The target is hydroxypyruvate isomerase from the Terrabacteria group.

Target sequence: MRFSANVCMLFCELPFLARFEAAAACGFGAVELWWPAGLDHGALGEAVRRAGVEVALMNLDAGDVAGGDRGYVNDASRSAEFRRHVPAALDLAERLGCRQVNALAGRALPGVDAGAQLATARENIGFAADAAAQRGIRVVIEPVNPVENPGYLLPHSGECADFIASLGRENVRLQYDVYHAQRTEGELSETIARLLPTIGHVQIADAPGRGEPGTGEIRFAHVLGLLERLGYAGHVGLEYRPTTPATADSFGWIEELGLTRR

Starting nanobody (VHH), numbered sequentially along the chain: EVQLVESGGGLVQPGGSLRLSCAASGFTFSDFGMGWFRQAPGQEREFVAWILWNGFSTYYSDSAKGRFTISRDNAKNTVYLQMNSLKPEDTGVYFCAFPLLPYGGFEGFSSWGQGTQVTVSS

Co-folded model of the target and the binder:
Amino acid sequence: MRFSANVCMLFCELPFLARFEAAAACGFGAVELWWPAGLDHGALGEAVRRAGVEVALMNLDAGDVAGGDRGYVNDASRSAEFRRHVPAALDLAERLGCRQVNALAGRALPGVDAGAQLATARENIGFAADAAAQRGIRVVIEPVNPVENPGYLLPHSGECADFIASLGRENVRLQYDVYHAQRTEGELSETIARLLPTIGHVQIADAPGRGEPGTGEIRFAHVLGLLERLGYAGHVGLEYRPTTPATADSFGWIEELGLTRR
Amino acid sequence: EVQLVESGGGLVQPGGSLRLSCAASGFTFSDFGMGWFRQAPGQEREFVAWILWNGFSTYYSDSAKGRFTISRDNAKNTVYLQMNSLKPEDTGVYFCAFPLLPYGGFEGFSSWGQGTQVTVSS
């Protein structure tokens, strides 16, 4: 089992660039991050290099997240914006040694035909996938729960897998976020087993509450054991809200399950 | 539309106390850390205090430590600053803020309220 520490949700008690060394100090060999809007890419690269961690995943820009955006590939009026972003994001991914990027699908636009939005998303994600393939980078698409993200375009893993198949690109895979799946559809074990060939990245948090494993109802001994038994070779991202004042104190569940942080 | 509305300022004597409030709307408040800043006339805005999204971690400027307490109520989308032992040098406009960056901590604030005036005079 290979874990990646999400430095956008973990170590938020620290300045952002210090979080990479903090993850390494906790024993993680890998990290993941959202789009690092407004950060100096050189300083980011130095922080990653100094910490000696692998970058397992980076999100592409998701828009004005605080204002409600959850991606904008579905918005035809923003296609040019997205397509300008892609080369710059892939340049950063290469600088970080990151070979996997997440493209968020967006929330449904009021008054716009759903089929048109999916067609726009298909075109934009196809563009990103083609550009990424030239650099040896994979694109992942993540189903995101609609309870916390009203109107999310692709909230179910099966629909997201169908969307991925419709792209016809070998370098597009599913990002299966256990937290979002539990909040949306459940059936974690059956879905993981069925979709495993499509899964490029996994993320975990407990539900309810999005805390570390053990703070909710998900039996992570079973879920993580299933991933191992099925031969999942990717990373498992820790994308949770620590219930402890210091993030470092929230990792004891790893050893309790007989796993290692590397 | 994101809105941050500060209140609770006023005129106090040195040694007095005030409790500032910042009501937030238009974003998922419980996802973000919140900060307080202040600005005296003719000076740059300076950091006062910060609180993590879950309330567990707080940071204070040297001038605020021991006298000010930041807190939050996620159910009411409100962040507070309890200011005790006020000094004339605490005079200024107090702003609440949150980082627009989805991973921002106490260093990256860029969305601001209009502020509330605090005046400490003998």

All structures and binding outcomes described here are computed, and none is an experimental measurement.

## Candidate 1: positions 54, 56 and 103

Following N54->Y + F56->Y + Y103->R, the binder is predicted to hold the target less tightly than the starting design, which remains the parent sequence.

In the parent, CDR2 residue N54 grazes the target's P242, and F56 rests against the target's T244 and P245. In CDR3, Y103 contacts the target's C8 and hydrogen bonds through its backbone to the target's R19. The variant cannot be placed reliably, so its contacts are unknown. An arginine near R19 could cause charge repulsion, but its effect cannot be separated from those of the other edits.

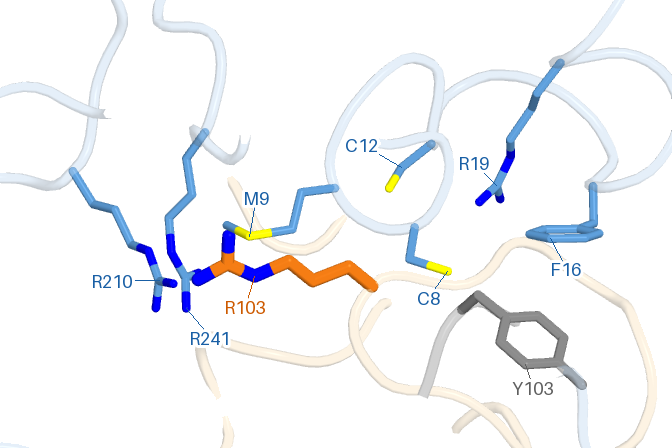
Y103->R is overlaid on the parent's pose, with the old side chain gray, the new one orange, and target residues including C8, R19 and R241 blue. The close-ups each come from a single predicted structure, whose polar contacts are dashed; some don't hold up in repeat predictions, and the text doesn't count them.

## Candidate 2: position 53

Assuming the binder acquires W53->Y, the complex is expected to be more stable. The edit enters the parent sequence.

Both rings at this CDR2 position lie against the target's R241, and the binder's P102 gains a contact with the target's V65. Tyrosine keeps an aromatic face beside the arginine while taking up less room, which may let the neighbouring loops settle more comfortably.

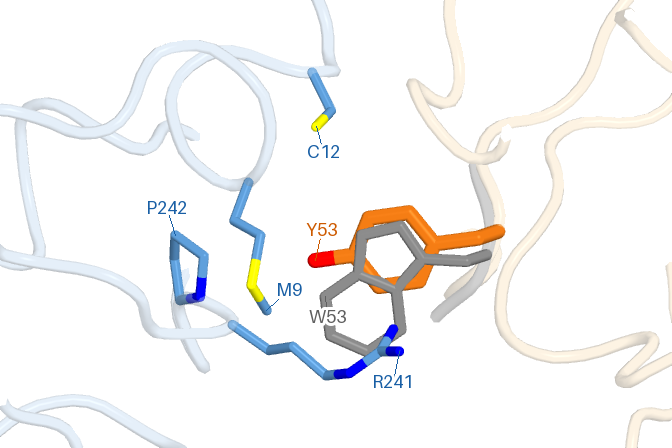
W53->Y is shown with target residues M9, C12, R241 and P242.

## Candidate 3: positions 32 and 103

Predicted binding by the F32->M + Y103->L variant trails far behind that of the parent sequence, and neither edit is kept.

Beforehand, CDR1 residue F32 sits on the target's A66, and the binder's Y103 leans on the target's W34. Afterwards, no dependable binding arrangement emerges. Both edits replace a flat ring with an aliphatic chain, suggesting that hydrophobicity alone is insufficient at one or both sites.

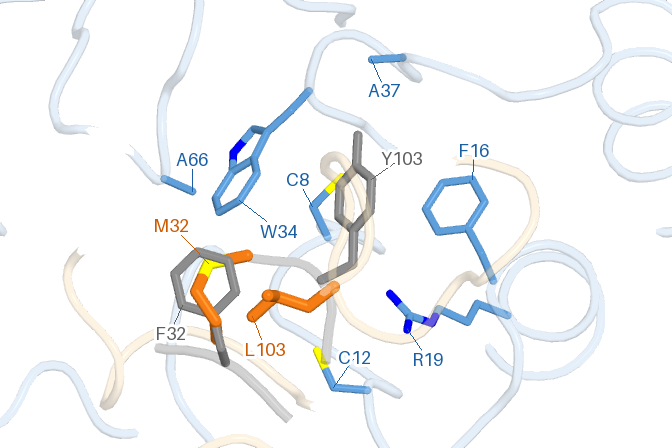
F32->M + Y103->L is shown with target residues including C8, R19, W34 and A66.

## Candidate 4: positions 56 and 102

Judged against the parent sequence, F56->D + P102->Y greatly diminishes modelled binding. The parent is unchanged.

The binder's F56 covers the target's T243, T244 and P245, while P102 in CDR3 fits against the target's W34 and V65. The variant's placement is too uncertain to assign contacts. Aspartate puts a charge where a nonpolar ring lay, and tyrosine adds bulk while removing proline's constraint on the backbone. Either could be responsible.

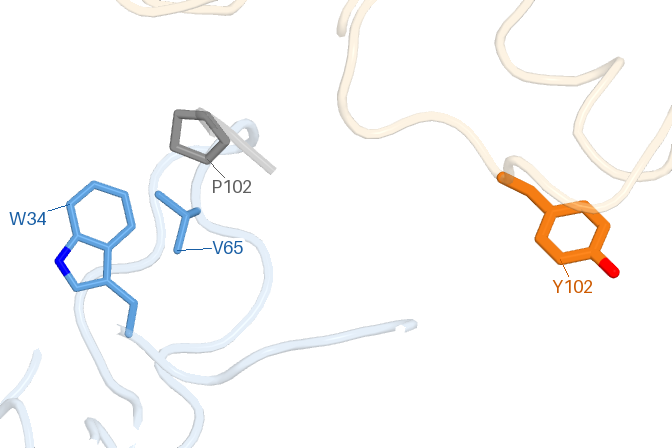
P102->Y is overlaid on the parent's pose beside target residues W34 and V65.

## Candidate 5: position 56

Computed affinity after F56->L stands below that of the parent sequence, so phenylalanine stays.

Leucine retains the contact with the target's P245 but no longer reaches T243 or T244. In this version of CDR2, the smaller side chain seems to give up useful surface with nothing gained in return.

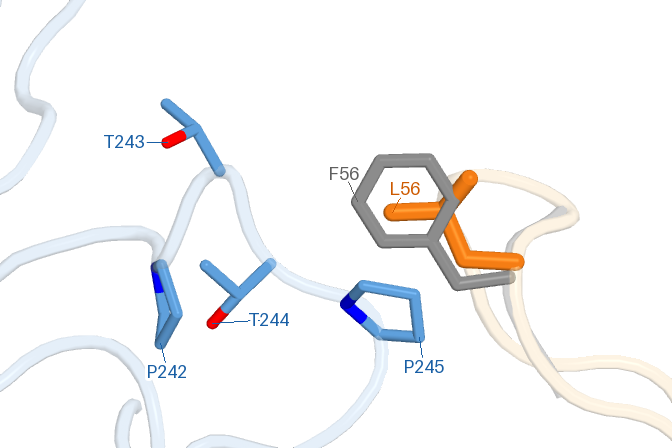
F56->L is shown against the target loop from P242 to P245.

## Candidate 6: position 32

Following F32->Y, the binder is predicted to grip the target more tightly. This variant becomes the parent sequence.

The CDR1 ring rests on the target's A66 before and after, while the binder's P102 loses contact with the target's V65. These contacts do not explain the gain. Tyrosine preserves the ring and adds a hydroxyl, which may suit a site close to exposed target backbone.

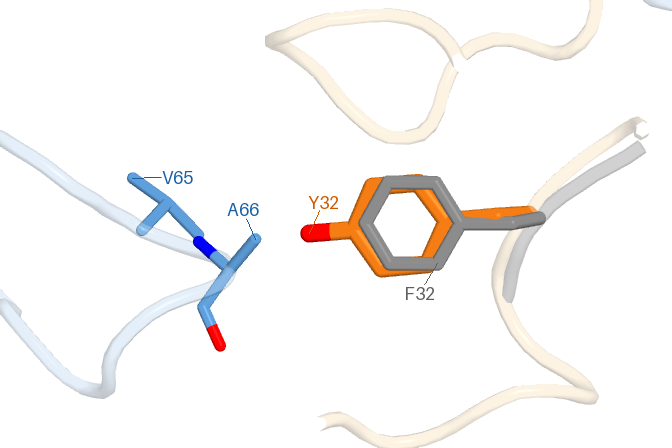
F32->Y is shown beside target residues V65 and A66.

## Candidate 7: positions 56 and 104

Assuming the binder takes on F56->D + G104->D, the modelled complex is far less stable. Both edits are dropped.

In the parent, F56 spans the target's T243 to P245, and CDR3 residue G104 only brushes the target's C12 and R19. No trustworthy pose is found for the variant. F56->D is now common to two large losses, which casts suspicion on a charge there without isolating it. Replacing glycine could also crowd the interface or strain CDR3.

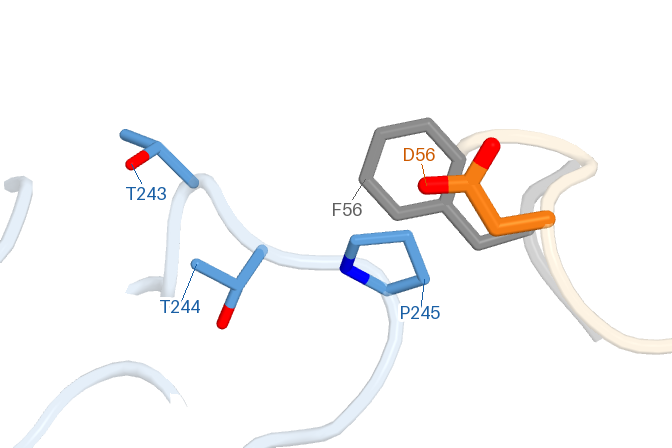
F56->D is overlaid on the parent's pose next to target residues T243, T244 and P245.

## Candidate 8: positions 26 and 59

Predicted binding by the G26->M + Y59->K variant surpasses that of the parent sequence, and both edits are carried forward.

Position 26 in CDR1 only skims the target's A66, whether as glycine or methionine. In CDR2, Y59 has no persistent contact in this parent, and K59 just reaches the target's E13, where opposite charges may help.

The clearer changes are nearby in CDR1 and the framework. The binder's V2 now meets the target's A66. The binder's F27 shifts its packing from A66 to the target's G68 and forms a backbone-to-backbone hydrogen bond with A66. A reseated CDR1 is a plausible source of the gain, though neither edit is tested alone.

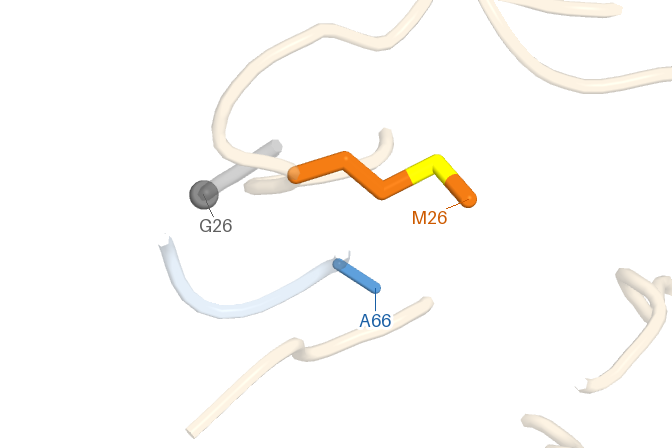
G26->M is shown near target residue A66.

## Candidate 9: position 57

Judged against the parent sequence, S57->R weakens predicted binding, and serine is retained.

In CDR2, S57 makes only glancing contact with the target's E13. Arginine lies against that glutamate, but no salt bridge appears, and the binder's F106 loses its contact with the target's P15. The charge match looks attractive, yet it may not repay the hydrophobic packing lost from CDR3.

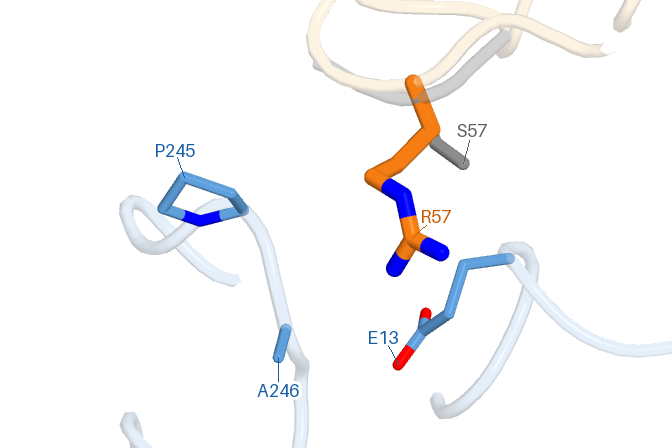
S57->R is shown with target residues E13, P245 and A246.

## Candidate 10: positions 32, 102 and 103

Expected affinity after Y32->F + P102->I + Y103->W stands far below that of the parent sequence. None of the edits is adopted.

In this parent, Y32 hydrogen bonds to the backbone of the target's A66; phenylalanine keeps the packing but loses the bond. The binder's P102 touches the target's W34 and, once again, V65, whereas isoleucine reaches only V65.

The binder's Y103 nestles among the target's M9, C12, W34 and R241, with a hydrogen bond to R241 and another from its backbone to R19. Tryptophan contacts the target's C8 and W34 and makes neither bond. The lost polar interactions offer a likely explanation, although the cost cannot be divided among the edits.

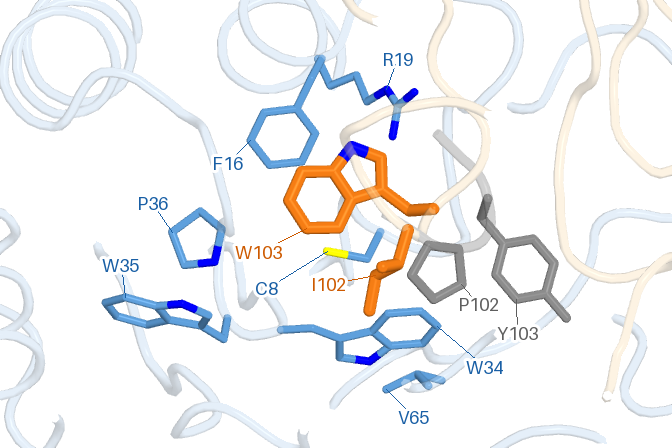
P102->I + Y103->W is shown with target residues including C8, R19, W34 and V65.

## Candidate 11: positions 56, 98 and 100

Following F56->Y + F98->Y + L100->I, the binder is predicted to bind about as tightly as the parent sequence, which stays in place.

Y56 keeps the target's T244 and P245 but lets go of T243. In CDR3, Y98 meets the target's A66 as phenylalanine does, and I100 adds the target's G38 to leucine's contact with A37. The binder's Y103 loses its backbone hydrogen bond to the target's R19. These conservative edits may each be tolerated, or their gains and losses may cancel.

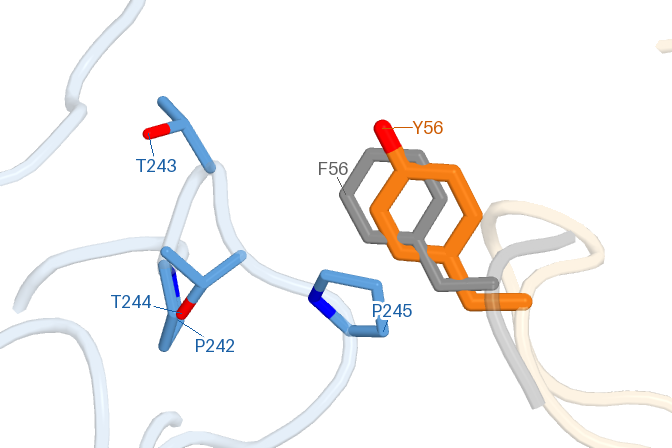
F56->Y is shown along target residues P242 to P245.

## Candidate 12: positions 50, 52 and 56

Assuming the binder acquires W50->F + L52->Q + F56->V, the complex is computed to be more stable. All three CDR2 edits pass into the parent sequence.

W50 rests on the target's E13, whereas F50 has no lasting target contact. Q52 preserves leucine's packing against the target's C12 and adds a hydrogen bond to its backbone. V56 holds only P245 of the target stretch that phenylalanine covers. In CDR3, E107 moves from the target's P15 to L39, and L100 leaves the target's A37.

The new hydrogen bond may outweigh the reduced packing. Since leucine at 56 makes a similarly reduced contact and fares worse on its own, valine should not be assumed to help.

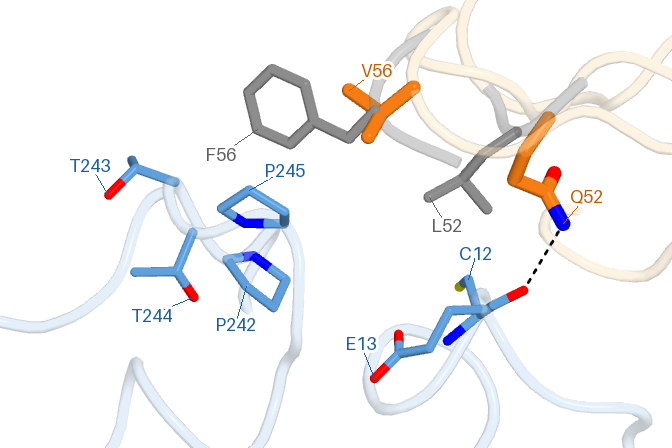
L52->Q + F56->V is shown with target residues C12, E13 and P242 to P245.

## Candidate 13: position 52

Modelled binding by the Q52->L variant falls far short of that of the parent sequence, so glutamine remains.

Leucine still touches the target's C12, but its side chain cannot hydrogen bond to the backbone. Elsewhere, the binder's T28 loses its hydrogen bond to the target's R70, and the binder's V56 and L101 part from the target's P245 and A37, respectively. The binder's L100 regains A37. This reversion isolates position 52 and suggests that the glutamine amide helps seat the whole binder.

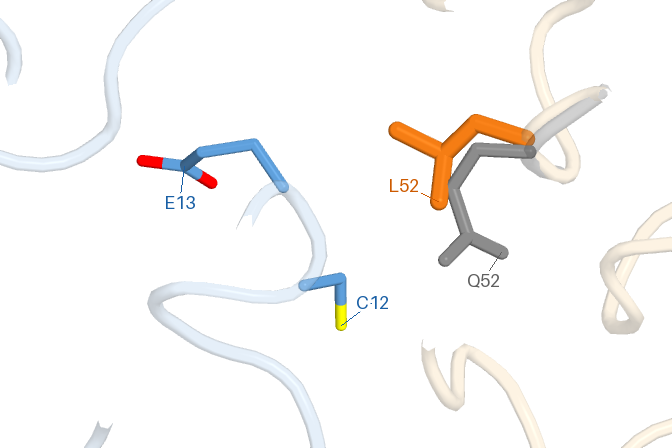
Q52->L is shown beside target residues C12 and E13.

## Candidate 14: position 50

Judged against the parent sequence, F50->W lowers predicted binding. Phenylalanine is kept.

F50 makes no consistent target contact, and tryptophan only grazes the target's C12. The binder's L100 and E107 recover their contacts with the target's A37 and P15, respectively. However, the binder's Q52 loses both its hydrogen bond and its packing at C12, and its neighbour Y53 also comes away from C12. The larger ring probably disturbs how CDR2 presents these residues, so position 50 appears to matter indirectly.

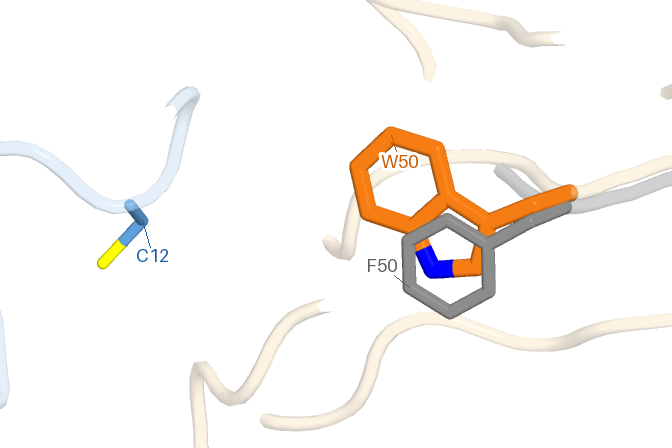
F50->W is shown near target residue C12.

## The resulting design and what the target wants

The best design overall is candidate 12: EVQLVESGGGLVQPGGSLRLSCAASMFTFSDYGMGWFRQAPGQEREFVAFIQYNGVSTKYSDSAKGRFTISRDNAKNTVYLQMNSLKPEDTGVYFCAFPLLPYGGFEGFSSWGQGTQVTVSS

It carries G26->M + F32->Y + W50->F + L52->Q + W53->Y + F56->V + Y59->K. Its predicted binding is far better than that of the starting design, and its interface is modelled with confidence.

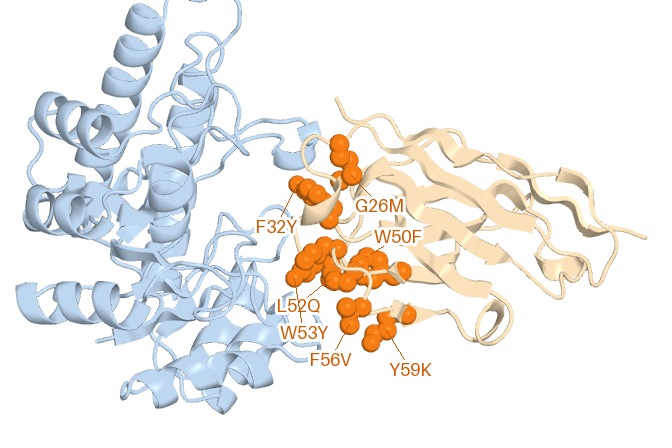
The whole complex shows the target in pale blue and the binder in pale orange, with side chains that differ from the start as orange spheres.

The predictions favor a binder that combines close packing with hydrogen bonds to the target's backbone. Around the target's A66, the binder's F27 and Y32 supply those bonds, while V2 and F98 add packing. Tyrosine is preferred to phenylalanine at 32. Also in CDR1, T28 hydrogen bonds to the target's R70, and D31 forms a salt bridge with the target's R241, though neither position is varied.

In CDR2, single edits support glutamine over leucine at 52, against the target's C12, and tyrosine over tryptophan at 53, against the target's R241. They also support the smaller phenylalanine at 50. Position 56 appears to suit an uncharged side chain that can lie on the target's P245.

In CDR3, the predictions favor keeping the compact P102 against the target's W34, and the aromatic, hydrogen-bonding Y103 among the target's M9, C12, W34, R19 and R241. The binder's L101 and F106 extend the hydrophobic contact over the target's F16 and P15.

The predictions disfavor tryptophan at binder positions 50 and 53, leucine at 52, leucine in place of F56, and arginine at 57. Aspartate at 56 or 104, methionine at 32 and replacements of P102 or Y103 are also best avoided, although the evidence against these comes only from combined edits.